An antibody Fv against a Burkholderiales toxin domain, edit by edit

The target is a restriction endonuclease fold toxin 5 domain-containing protein from Burkholderiales, shown here as a sequence that may be one domain of it: MSEEARAYQARVSGFPPGAEWNYAGVDFDGFRSSECLLLEAKARYDQFFDEFDVPEDWWKGDQPLMAEANRQSLAAQPMPPTQLHWYFMQPVSYSYFSRIFAAMRLPIQTYYYP
The starting binder is an antibody Fv, with VH and VL each numbered sequentially from 1: VH: QVQLVQSGAEVKKPGESVKVSCKASGYTFEYRSLHWVRQAPGQGLEWMGWINPEDGKIQYNEKFKGRVTITADKSTSTAYMELSSLRSEDTAVYYCARLGVLGTYWGQGTTVTVSS VL: DIQMTQSPSSLSASVGDRVTITCKASQNNNKKRAWYQQKPGKAPKLLISSASILQSGVPSRFSGSGSGTDFTLTISSLQPEDFATYFCQQYYNKRITFGQGTKVEIK
All the structures here are computed, and every verdict on binding rests on the score of a predicted interface, not on a measurement.

Step 1. What happens to the starting design, the first incumbent, when VH takes R32Y in CDR-H1, E54Y in CDR-H2 and V101I in CDR-H3 together?

Prediction: the triple edit is about as good a binder as the incumbent, which stays. Y32 rests against the target's V92, as R32 does, and position 54 only grazes the target's R44 with either residue. I101 keeps the backbone pairing with F52 and adds contact with Y96. Elsewhere VH Y31 gains P91, while VH L99 and VL I96 lose F52. These gains and losses may roughly cancel.

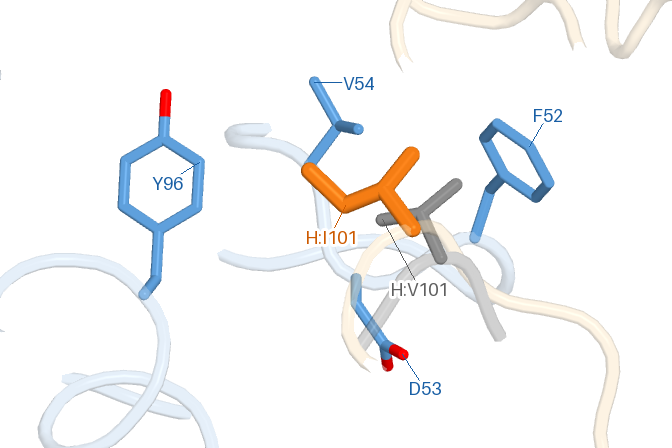
Close-up of VH V101I, with the old side chain in gray, the new one in orange and the target's F52, D53, V54 and Y96 in blue. These views use one predicted model apiece and draw its polar contacts as dashes; the text goes by what most predictions agree on, which may be fewer bonds.

Step 2. Can the same incumbent take VH W50R in CDR-H2, VH G100M in CDR-H3 and VL Q89Y in CDR-L3?

Prediction: no, this variant is predicted to bind far more weakly, and the incumbent stays. Before the edits, W50 lies against the target's E51, Q89 lies against F52, and G100 passes close to F52 and D53 with no side chain. The model cannot place the edited binder dependably, so there are no new contacts to explain the result, and the three edits cannot be told apart.

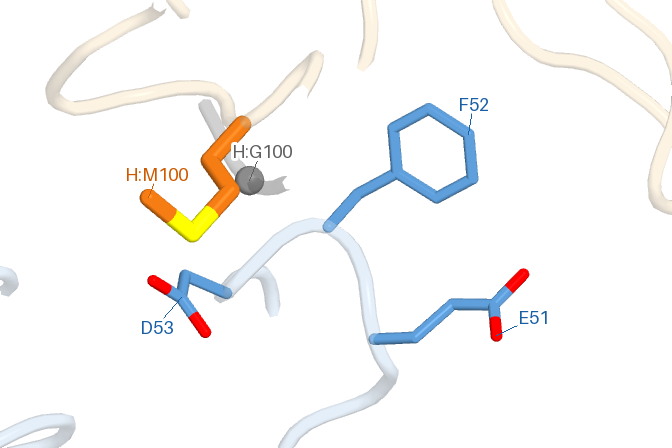
Close-up of VH G100M beside the target's E51, F52 and D53.

Step 3. What if only VH R32 changes, by the edit R32G in CDR-H1?

Prediction: R32G is disfavored by the calculation, and the incumbent stays. The arginine's side chain lies along the target's V92. Glycine has no side chain to put there, and that loss of contact is a likely reason for the drop, though the variant's own pose is too uncertain to confirm it.

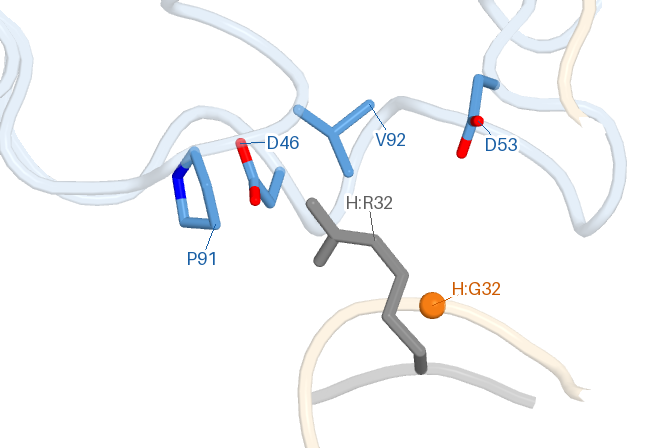
Close-up of VH R32G, with the target's D46, D53, P91 and V92.

Step 4. How does the incumbent fare with VH S33G in CDR-H1, VH L99I in CDR-H3 and VL K31F in CDR-L1?

Prediction: it becomes a far poorer predicted binder, so the trio is dropped. S33 sits against the target's E51 and L99 against F52, while K31 only brushes V54. No reliable pose comes out for the variant. Glycine removes the serine's small polar side chain, and phenylalanine removes a positive charge, but nothing here shows which edit does the harm.

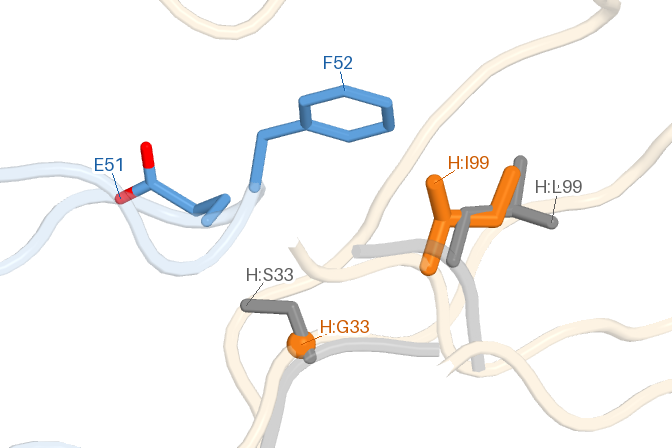
Close-up of VH L99I and S33G, the variant laid onto the earlier design's pose, with the target's E51 and F52.

Step 5. What if VH R32Y and V101I are combined with D55K in CDR-H2, leaving E54 alone?

Prediction: this combination is favored by the calculation and becomes the new incumbent. Y32 again lies against the target's V92, and I101 keeps its backbone pairing with F52. D55 has no steady contact, whereas K55 comes near Q47 and F49. VH Y31 reaches P91, though VH L102 gives up D53 and V92. The target is rich in acidic residues here, so trading a negative charge for a positive one may help. That is only an inference, since the three edits come together.

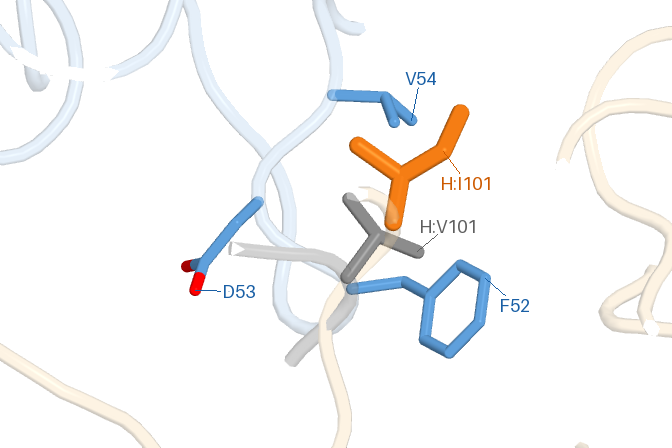
Close-up of VH V101I in this combination, with the target's F52, D53 and V54.

Step 6. In the new incumbent, what does VL Y91S do in CDR-L3?

Prediction: Y91S is predicted to bind far more tightly, and it is carried forward. The tyrosine touches the target's D50 and F52 and hydrogen-bonds to E51; the serine keeps only F52. VL K32 also loses its salt bridge with D57. In return, VH Y31 reaches D46 and Q90, and VH Y32 reaches D53. A smaller side chain may let the rest of the binder settle better, but the contacts alone do not account for so large a gain.

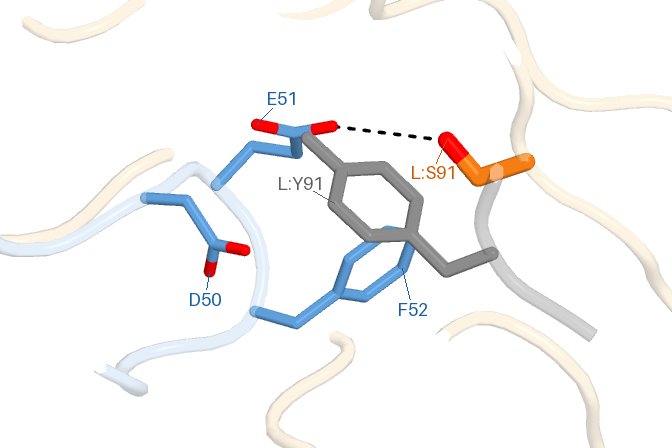
Close-up of VL Y91S, with the target's D50, E51 and F52.

Step 7. Does a larger, aromatic side chain suit the tip of CDR-H3, as in VH L102F?

Prediction: it makes little difference, and the incumbent stays. L102 lies against the target's R99. F102 does the same and also meets Y96, as an aromatic ring can. Both residues are hydrophobic, which may be what matters most at this position, and the extra contact brings no predicted advantage.

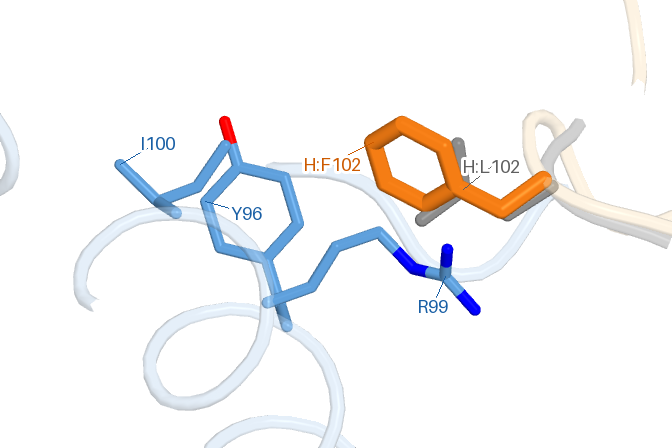
Close-up of VH L102F, with the target's Y96, R99 and I100.

Step 8. What follows from VH T28S and Y31H, both in CDR-H1, together with VL K32D in CDR-L1?

Prediction: the variant is expected to bind more weakly, and it is not kept. On VH, S28 rests against the target's P91, and H31 holds the same three neighbors as Y31: D46, Q90 and P91. The visible loss is on VL, where K32 has a salt bridge with D50 and contact with F52, and D32 has neither. A negative charge facing an acidic residue is a plausible cause, though the edits are not separated.

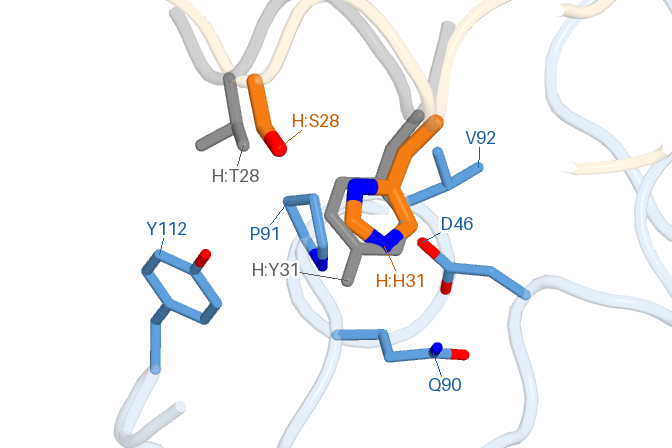
Close-up of VH Y31H and T28S, with the target's D46, P91, Q90, V92 and Y112.

Step 9. Could VH G100, in CDR-H3, do more for the interface as a serine, by the edit G100S?

Prediction: G100S is a far poorer predicted binder, and the incumbent stands. The glycine merely skims the target's F52 and D53, while the serine gains a hydrogen bond and close contact with D53. Yet VH Y31 loses D46, VH K55 loses Q47 and VL K31 loses its salt bridge with D57. Even a small side chain may be too much here, costing more across the interface than its own new contact returns.

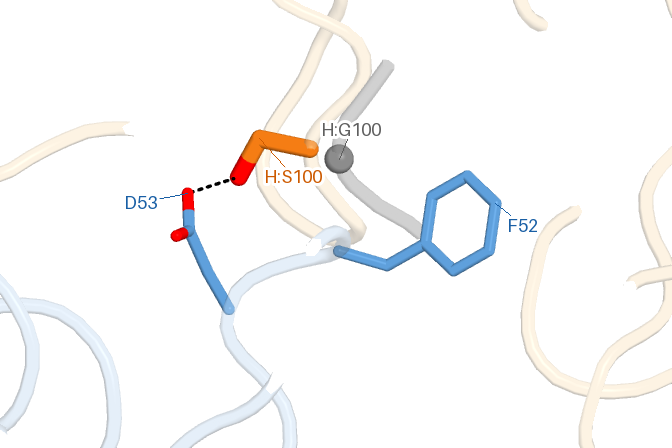
Close-up of VH G100S, with the target's F52 and D53.

Step 10. What if VH takes H35L in CDR-H1 along with G100Y and L102F in CDR-H3?

Prediction: the calculation strongly disfavors this trio, and the incumbent stays. H35 uses its side chain to hydrogen-bond to the backbone of the target's E51, something leucine cannot do. G100Y puts a bulky ring where there was no side chain. L102F made little difference by itself, so suspicion falls on the other two edits, but the variant has no trustworthy pose to divide the blame.

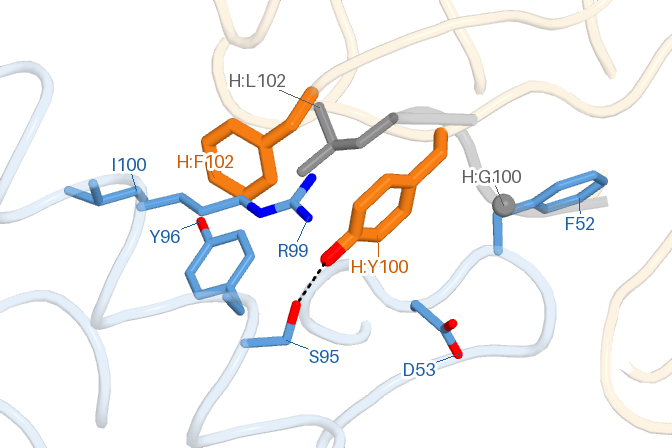
Close-up of VH L102F and G100Y, with the target's F52, D53, S95, Y96, R99 and I100.

Step 11. Is one positive charge as good as another at VL position 31 in CDR-L1, as K31R would test?

Prediction: apparently not, for K31R is predicted to bind more weakly and is set aside. K31 forms a salt bridge with the target's D57. R31 carries the same charge but finds no steady partner, and VH Y31 loses its contact with D46. The two side chains differ in size and shape, so charge alone does not seem to be enough.

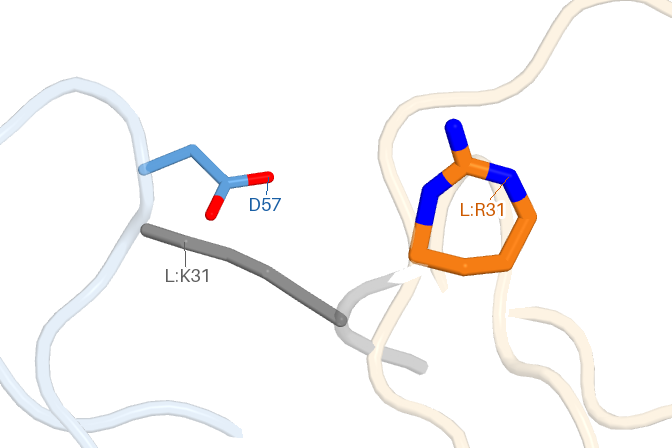
Close-up of VL K31R, with the target's D57.

Step 12. How does the incumbent respond to VH E54D in CDR-H2, VH G100R in CDR-H3 and VL K32N in CDR-L1?

Prediction: the result is a much poorer predicted binder, and the incumbent is unchanged. E54 comes only loosely near the target's R44, G100 skirts F52 and D53, and K32 holds a salt bridge with D50. Asparagine is neutral and cannot keep that salt bridge, while arginine adds bulk at the glycine. Either could matter, but the variant's placement is too unsure to say.

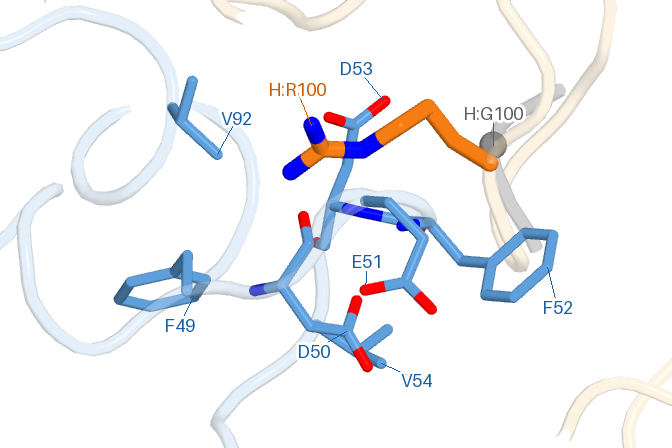
Close-up of VH G100R, the variant laid onto the earlier design's pose, with the target's F49, D50, E51, F52, D53, V54 and V92.

Step 13. What does VH L99H do in CDR-H3?

Prediction: on its own, L99H is predicted to weaken binding greatly, and it is rejected. L99 lies against the target's F52, a contact between two hydrophobic side chains. Histidine is more polar and likely a poorer partner for that ring, although the model offers no firm pose for the variant.

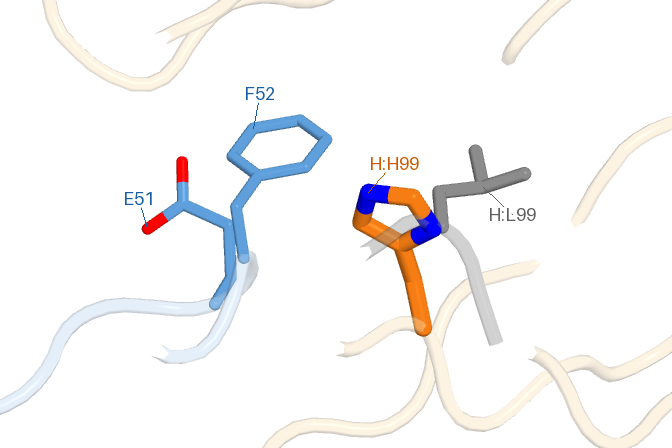
Close-up of VH L99H, with the target's E51 and F52.

Step 14. Do milder changes fare differently, with VH S33T in CDR-H1, VH G100A in CDR-H3 and VL K31N in CDR-L1 made at once?

Prediction: this set, too, is disfavored by a wide margin, and the incumbent remains. S33 sits against the target's E51, G100 runs near F52 and D53, and K31 has its salt bridge with D57. Asparagine gives up the charge, and the other two edits each add a little bulk. With no settled pose, the share of each stays unknown.

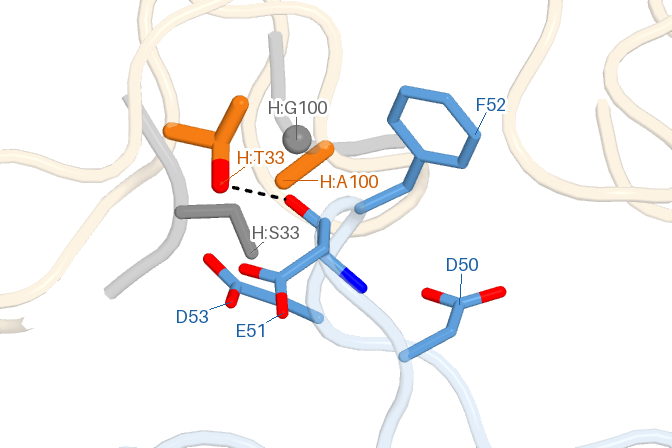
Close-up of VH S33T and G100A, with the target's D50, E51, F52 and D53.

Step 15. What if the hydrophobic VL I96 in CDR-L3 becomes a small polar residue, by I96S?

Prediction: I96S is a better predicted binder and becomes the incumbent. I96 lies against the target's F52, which S96 only just reaches, and VL K32 also leaves F52. Meanwhile VL A51 gains V54 and VL L54 gains R99. The smaller side chain may let CDR-L2 come into play, which would fit these gains without proving the cause.

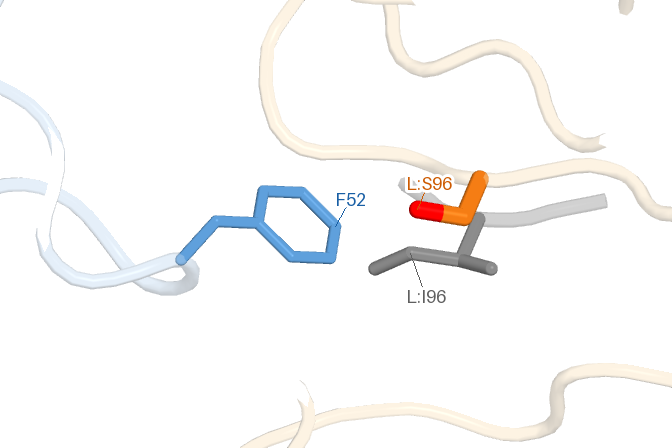
Close-up of VL I96S, with the target's F52.

Step 16. Would an aromatic residue serve at VH position 99 in CDR-H3, by L99F?

Prediction: L99F is expected to bind far more weakly, so leucine stays. L99 rests on the target's F52. Phenylalanine is also hydrophobic, so losing that character cannot be the explanation; its larger ring may simply not fit. The variant's uncertain pose leaves this open.

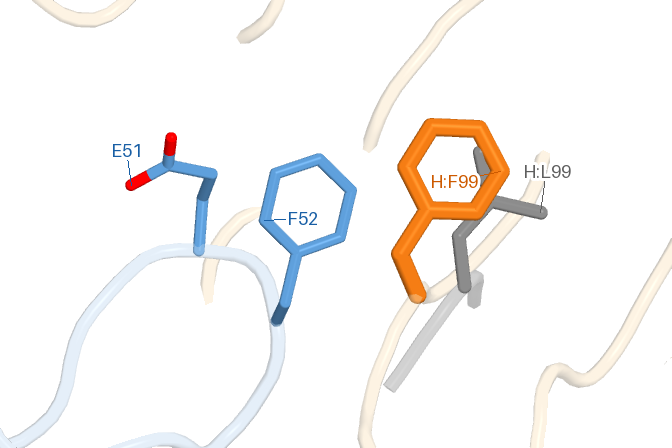
Close-up of VH L99F, the variant laid onto the earlier design's pose, with the target's E51 and F52.

Step 17. Does a positive charge help at VH position 100, near the target's D53, by G100K?

Prediction: it does not; G100K is a far poorer predicted binder, and the incumbent holds. The glycine only skims F52 and D53. Lysine could in principle attract D53, but its long side chain needs room, and lack of room is the likelier reading. No dependable pose is available to check it.

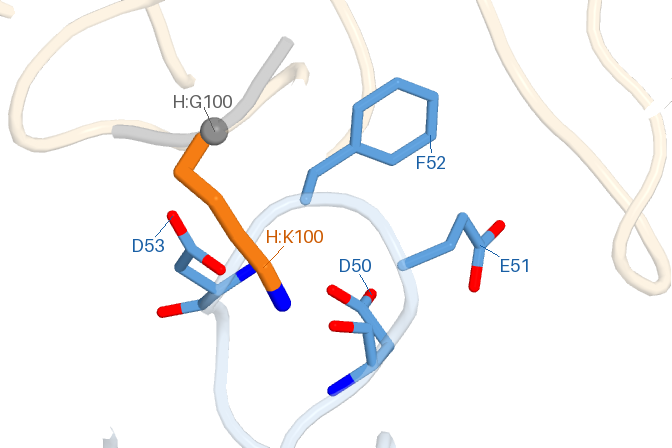
Close-up of VH G100K, the variant laid onto the earlier design's pose, with the target's D50, E51, F52 and D53.

Step 18. What does VL A51P do in CDR-L2?

Prediction: A51P is disfavored by the calculation, and the incumbent stays. A51 touches the target's V54, whereas P51 has no steady contact, and VL L54 loses R99 as well. Proline is more rigid than alanine, which may disturb this loop.

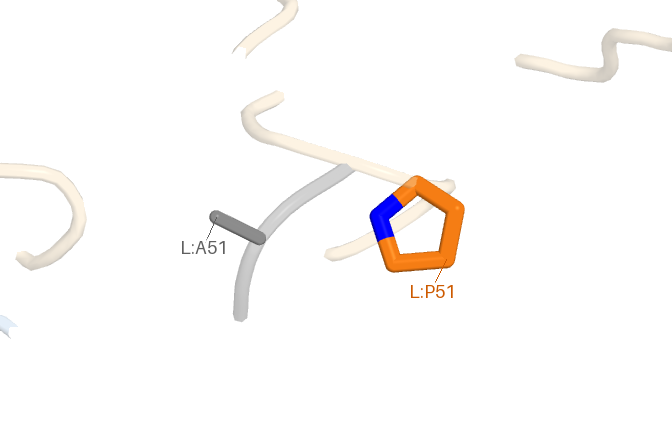
Close-up of VL A51P, the old binder laid onto the new pose, with no target residue close enough to be drawn.

Which design is the overall best? It is the incumbent from step 15, with VH R32Y, D55K and V101I and VL Y91S and I96S, and it is predicted to bind far more tightly than the start: VH: QVQLVQSGAEVKKPGESVKVSCKASGYTFEYYSLHWVRQAPGQGLEWMGWINPEKGKIQYNEKFKGRVTITADKSTSTAYMELSSLRSEDTAVYYCARLGILGTYWGQGTTVTVSS VL: DIQMTQSPSSLSASVGDRVTITCKASQNNNKKRAWYQQKPGKAPKLLISSASILQSGVPSRFSGSGSGTDFTLTISSLQPEDFATYFCQQSYNKRSTFGQGTKVEIK

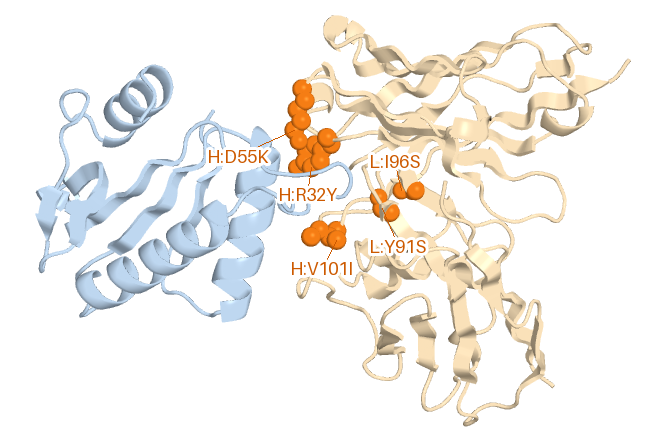
The whole final complex, with the target in pale blue, the binder in pale orange and the side chains that differ from the start as orange spheres.

What, then, does this target want from a binder? The predictions favor a CDR-H3 that meets the target's F52 strand edge-on through its backbone, with a hydrophobic residue at VH 101. They favor leucine at VH 99, against F52: histidine and phenylalanine each fail alone, and isoleucine fails in company. VH 100 is best left as glycine, since serine and lysine are each far worse alone, and every other residue tried there sits in a failed combination. VH 102 needs a hydrophobic side chain near Y96 and R99, where leucine and phenylalanine do about equally well.

Around that center, the acidic residues D50, E51, E56 and D57 suit lysines on VL. K31 pairs with D57, and even arginine is poorer there. K32 pairs with D50, and its replacements fail, though only alongside other edits. K94 pairs with E51 and E56 but is never tested. On VH, K55 reaches the backbone of D46 and F49, and tyrosines at 31 and 32 cover P91 and its neighbors; glycine at 32 is worse. S33, H35 and W50 all meet E51 and look worth keeping, but their edits are never tried alone.

In CDR-L3, small serines at VL 91 and 96 are favored over the larger residues they replace, so more contact at one position is not always better. What to avoid is bulk at VH 100, negative charge facing the acidic patch, and proline at VL 51.